Student: A tryptophan sits on a strand of our target, a YCII-related domain-containing protein from Mucor, near a helix rich in acidic residues. What does a nanobody need to bind there?

The target is: MTDKHHFMVVLHDYTDSGALDRRLSVRDKHLQGALKAESEGNLLVGGAILDNHESSKMKGSVLLLAAKSIEEIDDMIIQDPYYKAKVWEKWEVYPIKW

The starting nanobody is: DVQLVESGGGLVQPGGSLRLSCAASESISKSNVMAWYRQGPGEQRELVAVITASGTTNYADSVKGRFTISRDNAKNMVYLLMSNLRPEDTAVYYCNRLNSEPWGQGTQVTVSS

Predicted complex (target, then binder):
Amino acid sequence: MTDKHHFMVVLHDYTDSGALDRRLSVRDKHLQGALKAESEGNLLVGGAILDNHESSKMKGSVLLLAAKSIEEIDDMIIQDPYYKAKVWEKWEVYPIKW
Amino acid sequence: DVQLVESGGGLVQPGGSLRLSCAASESISKSNVMAWYRQGPGEQRELVAVITASGTTNYADSVKGRFTISRDNAKNMVYLLMSNLRPEDTAVYYCNRLNSEPWGQGTQVTVSS
């Protein structure tokens, strides 16, 4: 029996001119963690938020997560390579039914 | 405006230590992520350290290994233990919920040889 709930998390990148380069520089480390979270059942869906589909510049992330609490989500975020490298600036967490 | 009060700053020699304190209202101190920031002369405010409600921490590279953030939820306090201080750590230090306003008055830390 699981006591986990589903959440949608919208993460916003920093908007300075270097933010995209920082995102690209740590993307492989981020994706390794995302694959692990997916294999453990904690990440259901992950994707990048774009400025539009023509230029496709990444400016954020959307995650669908299984977690016990918002505190657990905050813990995951501040340990992520994207947070540590100053890619993700802030985020919003929405409890959802999946 | 009395919801956040930073204290513990002062004048210290390079290599010294200080412990900053943040007294916050219950509504602020129970926030999921608390942070310390600093602002040097003519500079933008920068994030120094964060701590989640569960105690998970993260630090700016410039202070990693020298600063320790902690919280005491029973006392509505957040702390920043600063060790091996350098002149570049000179700044006004602020605590707050992560990415939030308003700001307190801050506490001045001056590291001078």
């Amino acid at each position: 029996m699981t006591d986990k709930h589903h959440f949608m998390v919208v993460l916003h990148d920093y908007t300075d001119s270097g933010a995209l380069d920082r995102r690209l520089s740590v993307r492989d480390k981020h994706l390794q963690g995302a694959l692990k979270a997916e294999s453990e059942g904690n990440l259901l869906v992950g994707g990048a938020i774009l400025d539009n589909h023509e230029s496709s510049k990444m400016k954020g992330s959307v995650l669908l997560l299984a977690a016990k609490s918002i505190e657990e989500i905050d813990d995951m975020i501040i340990q992520d390579p994207y947070y540590k490298a100053k890619v993700w600036e802030k985020w919003e967490v929405y409890p959802i039914k999946w | 405006d009395v919801q956040l009060v930073e204290s513990g700053g002062g004048l210290v020699q390079p290599g010294g230590s200080l412990r900053l304190s943040c007294a916050a209202s219950e509504s602020i101190s129970k926030s999921n992520v608390m942070a310390w920031y600093r602002q040097g002369p003519g500079e933008q405010r920068e994030l120094v350290a964060v701590i989640t409600a569960s105690g998970t921490t993260n630090y700016a590279d410039s202070v990693k290994g020298r600063f320790t953030i902690s919280r005491d939820n029973a006392k509505n306090m957040v702390y920043l233990l600063m060790s091996n201080l350098r002149p570049e750590d000179t700044a006004v230090y602020y605590c707050n919920r992560l990415n939030s306003e308003p700001w307190g008055q801050g506490t001045q830390v001056t590291v001078s040889s």

Tutor: Every structure and outcome here is a computed prediction, unverified by measurement. Numbering is sequential along each chain, with no antibody scheme. Initially, the binder's CDR3 meets that tryptophan, Trp91, while CDR1 and CDR2 face the helix around Asp74 and Asp75. Each mutant is compared with the parent, the best design so far.

Student: Binder Thr56 hydrogen-bonds to target Asp75 and touches Ile78 and Gln79; binder Leu98 rests against Trp91. Would dropping Thr56→Lys with Leu98→Tyr mean missing a better binder?

Tutor: No, predicted binding declines sharply. No reliable pose emerges, so contacts cannot tell us why.

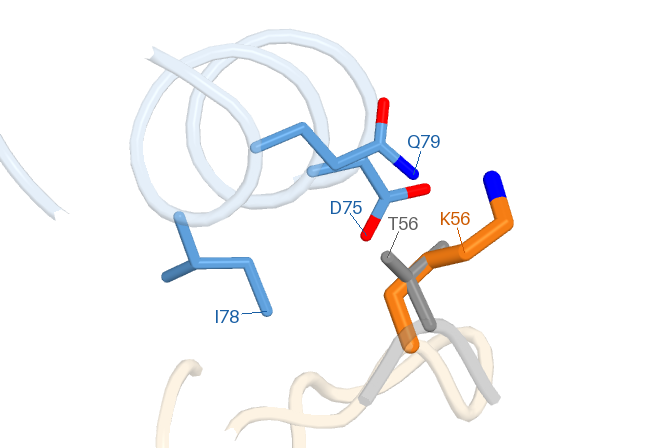
Thr56→Lys near target Asp75, Ile78 and Gln79, with the old side chain gray, the new one orange and target residues blue. Each close-up shows one of several predicted models, with close polar atoms joined by dashes; the description keeps to bonds found in a majority of the models.

Student: In CDR1, Asn32 hydrogen-bonds to target Asp74. Does Asn32→Arg, paired with Leu98→Tyr, strengthen or weaken binding?

Tutor: It is predicted to strengthen it, and this becomes the parent. Arg32 forms a salt bridge with Asp74 and touches target Ile70. Tyr98 keeps the Trp91 contact and hydrogen-bonds to the target's Glu89 backbone. Together these probably outweigh binder Asn58 losing its bond to the Ile78 backbone.

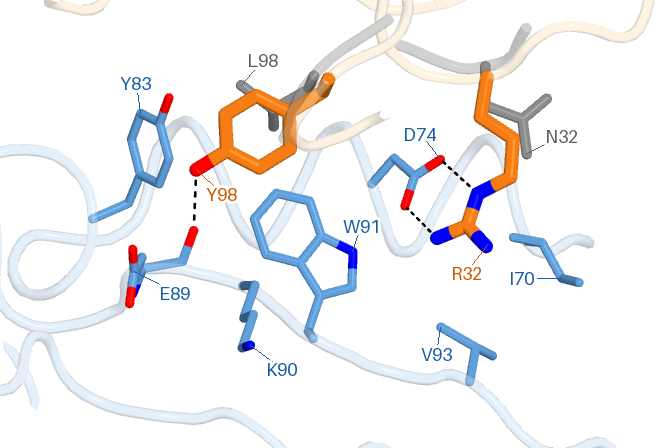
Asn32→Arg and Leu98→Tyr near target Ile70, Asp74, Glu89 and Trp91.

Student: Would changing those same residues, with Arg32→Tyr and Tyr98→Gly, improve our hit?

Tutor: No, it is a large predicted setback, with no convincing placement. Losing the charge, the ring against Trp91, or both could be responsible.

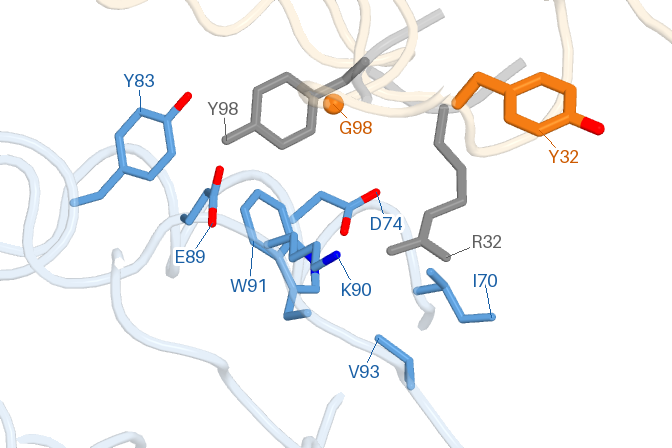
Arg32→Tyr and Tyr98→Gly near target Ile70, Asp74, Glu89 and Trp91.

Student: Binder Thr56 still meets Asp75, Ile78 and Gln79. Is Thr56→Lys alone likely to hurt?

Tutor: No, it is predicted to help, and it is carried forward. Lys56 lies against Asp75 without threonine's hydrogen bond or other contacts, so charge attraction may explain the gain. This mutant differs from the first only by Arg32, so the arginine matters in this combination.

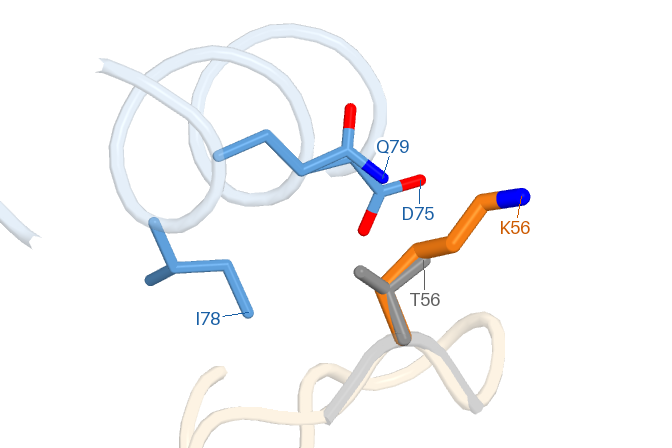
Thr56→Lys near target Asp75, Ile78 and Gln79.

Student: In CDR2, Val50 touches target Tyr83. Would I miss a better binder by skipping Val50→Trp?

Tutor: No, computed binding falls steeply. The pose becomes uncertain, perhaps because the bulky indole lacks room.

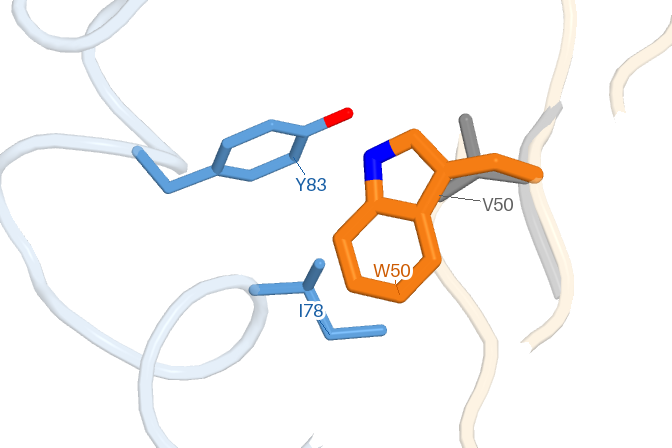
Val50→Trp overlaid on the parent's pose, near target Ile78 and Tyr83.

Student: Binder Tyr98 touches Trp91 and Glu89, bonding to the latter's backbone. Does Tyr98→Trp strengthen or weaken binding?

Tutor: It is predicted to weaken it greatly. Trp98 still meets Trp91, but both it and binder Asn99 lack the bonds to Glu89's backbone. New CDR2 contacts with target Glu71 and Ile78 apparently cannot replace that hold on the strand.

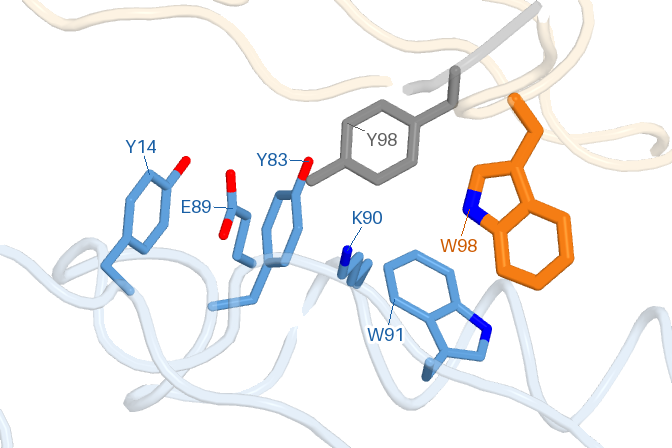
Tyr98→Trp near target Tyr83, Glu89, Lys90 and Trp91.

Student: In CDR2, Ser54 hydrogen-bonds to Asp75 and Asn58 touches Tyr83. Would Ser54→Gly with Asn58→Tyr improve on the parent?

Tutor: No, the prediction is far worse, with no dependable pose. A lost hydroxyl, a looser loop or crowding by the ring might each contribute.

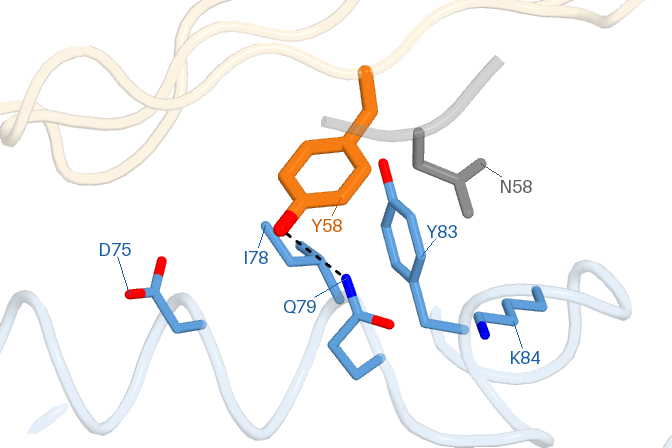
Asn58→Tyr near target Ile78, Gln79, Tyr83 and Lys84.

Student: In CDR1, Val33 sits against Asp74. Is Val33→Ser likely to hurt?

Tutor: Yes, modelled binding suffers badly, and the nanobody has no clear placement. Although valine faces an acid, its nonpolar bulk may be needed to seat the loop.

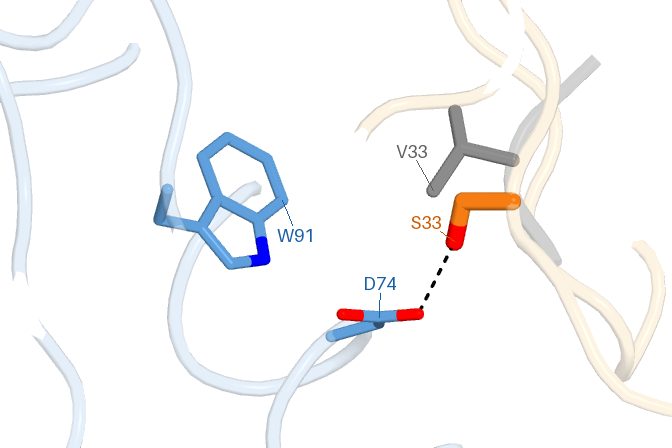
Val33→Ser near target Asp74 and Trp91.

Student: Binder Ser54 bonds to Asp75, and Asn99 in CDR3 to Glu89's backbone. I'm tempted to drop Ser54→Thr with Asn99→Leu. Would I miss a better binder?

Tutor: Yes, keep it as the new parent; predicted binding improves. Thr54 retains the hydrogen bond and adds packing against Asp75, while Leu99 trades its bond for contact with target Glu89 and Lys90. Binder Ala53 leaves Glu71, and Tyr98 keeps its bond to Glu89 but loses the packing. Added nonpolar contact plausibly helps, though neither substitution can be credited alone.

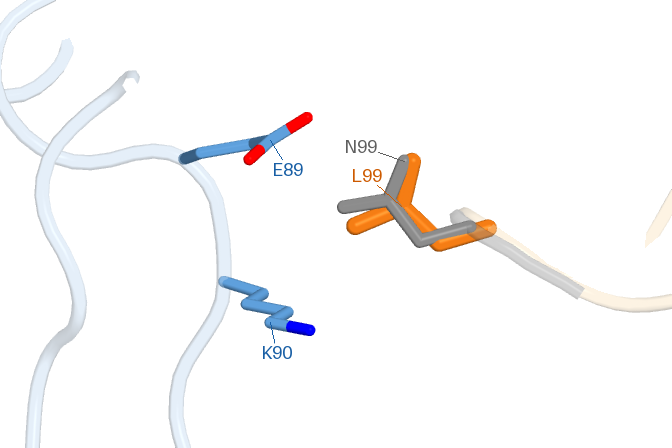
Asn99→Leu near target Glu89 and Lys90.

Student: Binder Lys56 now touches Asp75 and Gln79. Does Lys56→Asn strengthen or weaken binding?

Tutor: It is predicted to weaken it. Asn56 hydrogen-bonds to both, but the positive charge goes, as does binder Thr54's packing against Asp75. Charge seems more valuable here than extra hydrogen bonds.

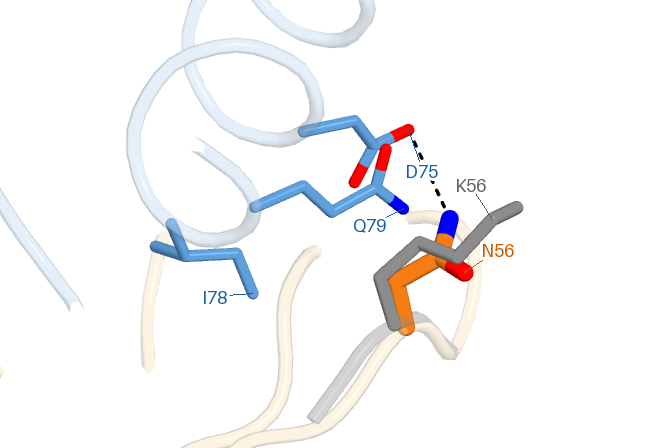
Lys56→Asn near target Asp75, Ile78 and Gln79.

Student: Binder Val33 meets Asp74, and Leu99 lies along target Glu89 and Lys90. Would switching to Val33→Thr with Leu99→Val improve our hit?

Tutor: No, it is a major computed setback, without a trustworthy pose. Polarity at position 33 may again be unwelcome, or Val99 may be too short.

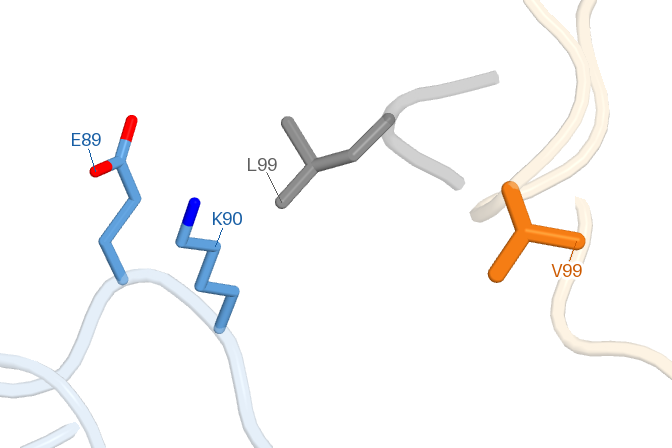
Leu99→Val overlaid on the parent's pose, near target Glu89 and Lys90.

Student: Binder Arg32 pairs with Asp74 and touches Ile70. Thr52, in CDR2, bonds to Asp75 and nestles against Asp74 and Ile78. Is Arg32→Phe with Thr52→Tyr likely to hurt?

Tutor: Yes, predicted binding is much poorer, and no credible complex forms. Phenylalanine cannot make the salt bridge, and tyrosine may overfill threonine's space.

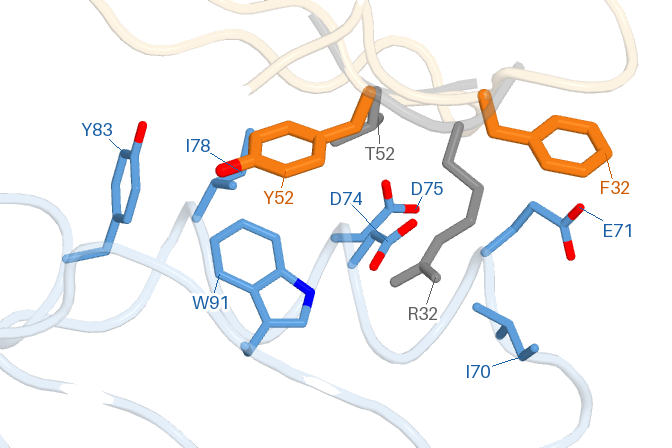
Arg32→Phe and Thr52→Tyr overlaid on the parent's pose, near target Ile70, Asp74, Asp75 and Ile78.

Student: Binder Val50 touches Tyr83, while Tyr98 holds target Glu89 and Trp91. Would omitting Val50→Asp with Tyr98→His cost us a better binder?

Tutor: No, expected binding declines. Both new residues hydrogen-bond to Tyr83, His98 touches Lys90 and Trp91, and binder Val33 and Asn58 gain contacts. However, the Glu89 backbone bond disappears, and another acid probably suits this acidic site poorly.

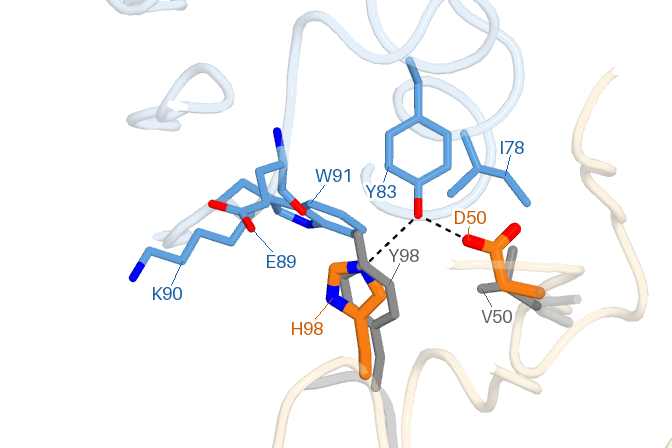
Val50→Asp and Tyr98→His near target Tyr83, Glu89, Lys90 and Trp91.

Student: With binder Val33 against Asp74 and Tyr98 on that strand, does Val33→Asp plus Tyr98→Val strengthen or weaken binding?

Tutor: It is predicted to weaken it severely, leaving the pose unresolved. Asp33 could repel target Asp74, and valine's side chain cannot hydrogen-bond.

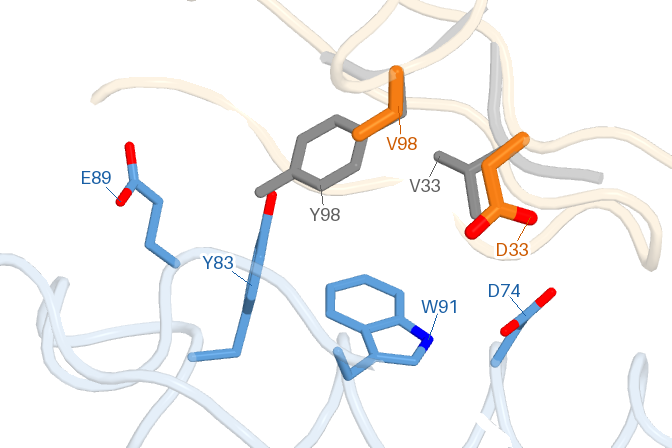
Val33→Asp and Tyr98→Val overlaid on the parent's pose, near target Asp74, Glu89 and Trp91.

Student: Binder Lys56 contacts Asp75 and Gln79, and binder Tyr98 contacts Glu89 and Trp91. Would Lys56→Arg with Tyr98→Arg be an upgrade?

Tutor: No, it is predicted to be far worse, with no settled orientation. Position 56 keeps its charge, so I suspect the lost ring, but the pairing leaves that unproven.

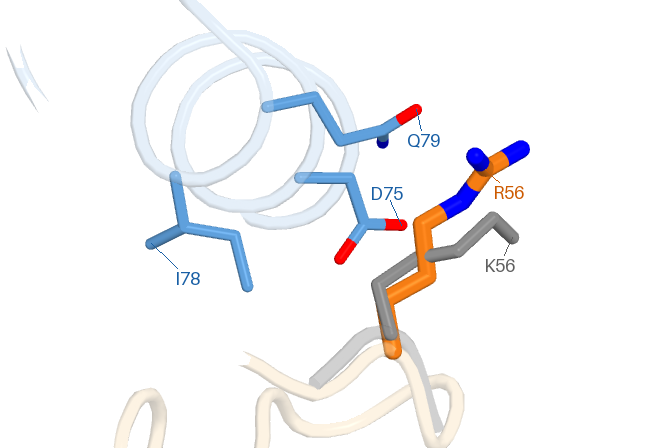
Lys56→Arg near target Asp75, Ile78 and Gln79.

Student: Binder Tyr98 and Leu99 together cover Glu89, Lys90 and Trp91. Is Tyr98→Leu with Leu99→Ile likely to hurt?

Tutor: Yes, computed binding drops heavily, and placement is doubtful. Both side chains are now nonpolar, which may leave CDR3 without a bond to Glu89's backbone. The starting design also has Leu98, but its Asn99 supplies that bond.

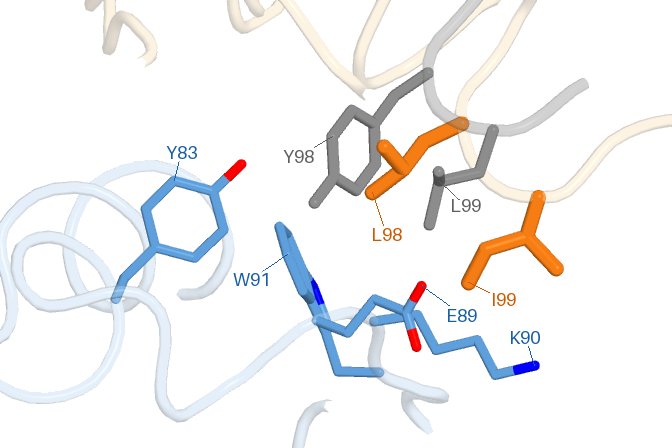
Tyr98→Leu and Leu99→Ile near target Glu89, Lys90 and Trp91.

Student: Binder Thr52 meets Asp74, Asp75 and Ile78, and Tyr98 bonds to target Glu89 beside Trp91. Would dropping Thr52→Ser with Tyr98→Phe mean missing a better binder?

Tutor: No, predicted binding is far weaker, with no reliable arrangement. Only a methyl and a hydroxyl are removed, suggesting that at least one matters greatly.

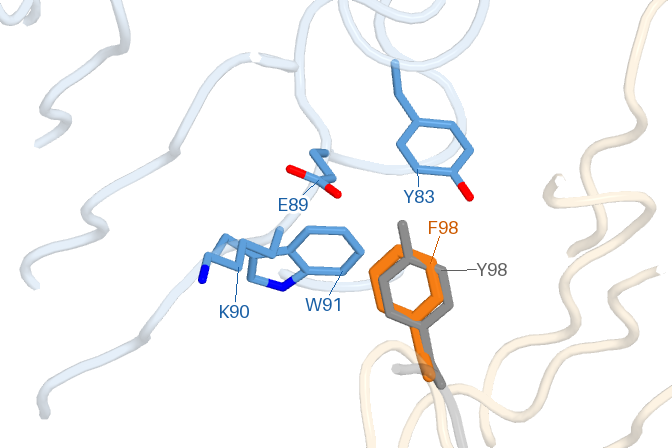
Tyr98→Phe near target Tyr83, Glu89, Lys90 and Trp91.

Student: Which design comes out best overall?

Tutor: The one carrying Asn32→Arg, Ser54→Thr, Thr56→Lys, Leu98→Tyr and Asn99→Leu. It is predicted to bind far better than the start, with a confidently modelled interface.

Its sequence is: DVQLVESGGGLVQPGGSLRLSCAASESISKSRVMAWYRQGPGEQRELVAVITATGKTNYADSVKGRFTISRDNAKNMVYLLMSNLRPEDTAVYYCNRYLSEPWGQGTQVTVSS

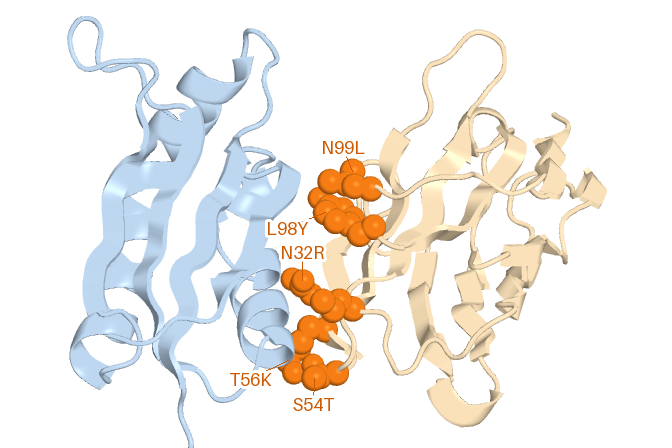
The final complex, with the target pale blue, the binder pale orange and side chains that differ from the start as orange spheres.

Student: So what does this target want from a binder?

Tutor: Along the acidic helix, the predictions favor positive charge and compact side chains: binder Arg32 and Val33 against Asp74, and binder Thr52, Thr54 and Lys56 around Asp75. Beside target Tyr83, they favor keeping Val50 and Asn58. On the strand, they favor binder Tyr98, which combines packing against Trp91 with a bond to Glu89's backbone, and nonpolar Leu99 alongside.

They disfavor serine at binder position 33, tryptophan at 50 or 98, and asparagine at 56. Paired substitutions also argue, less directly, against rings at 32, 52 or 58, added acids, and leaving CDR3 without a hydrogen bond to the strand.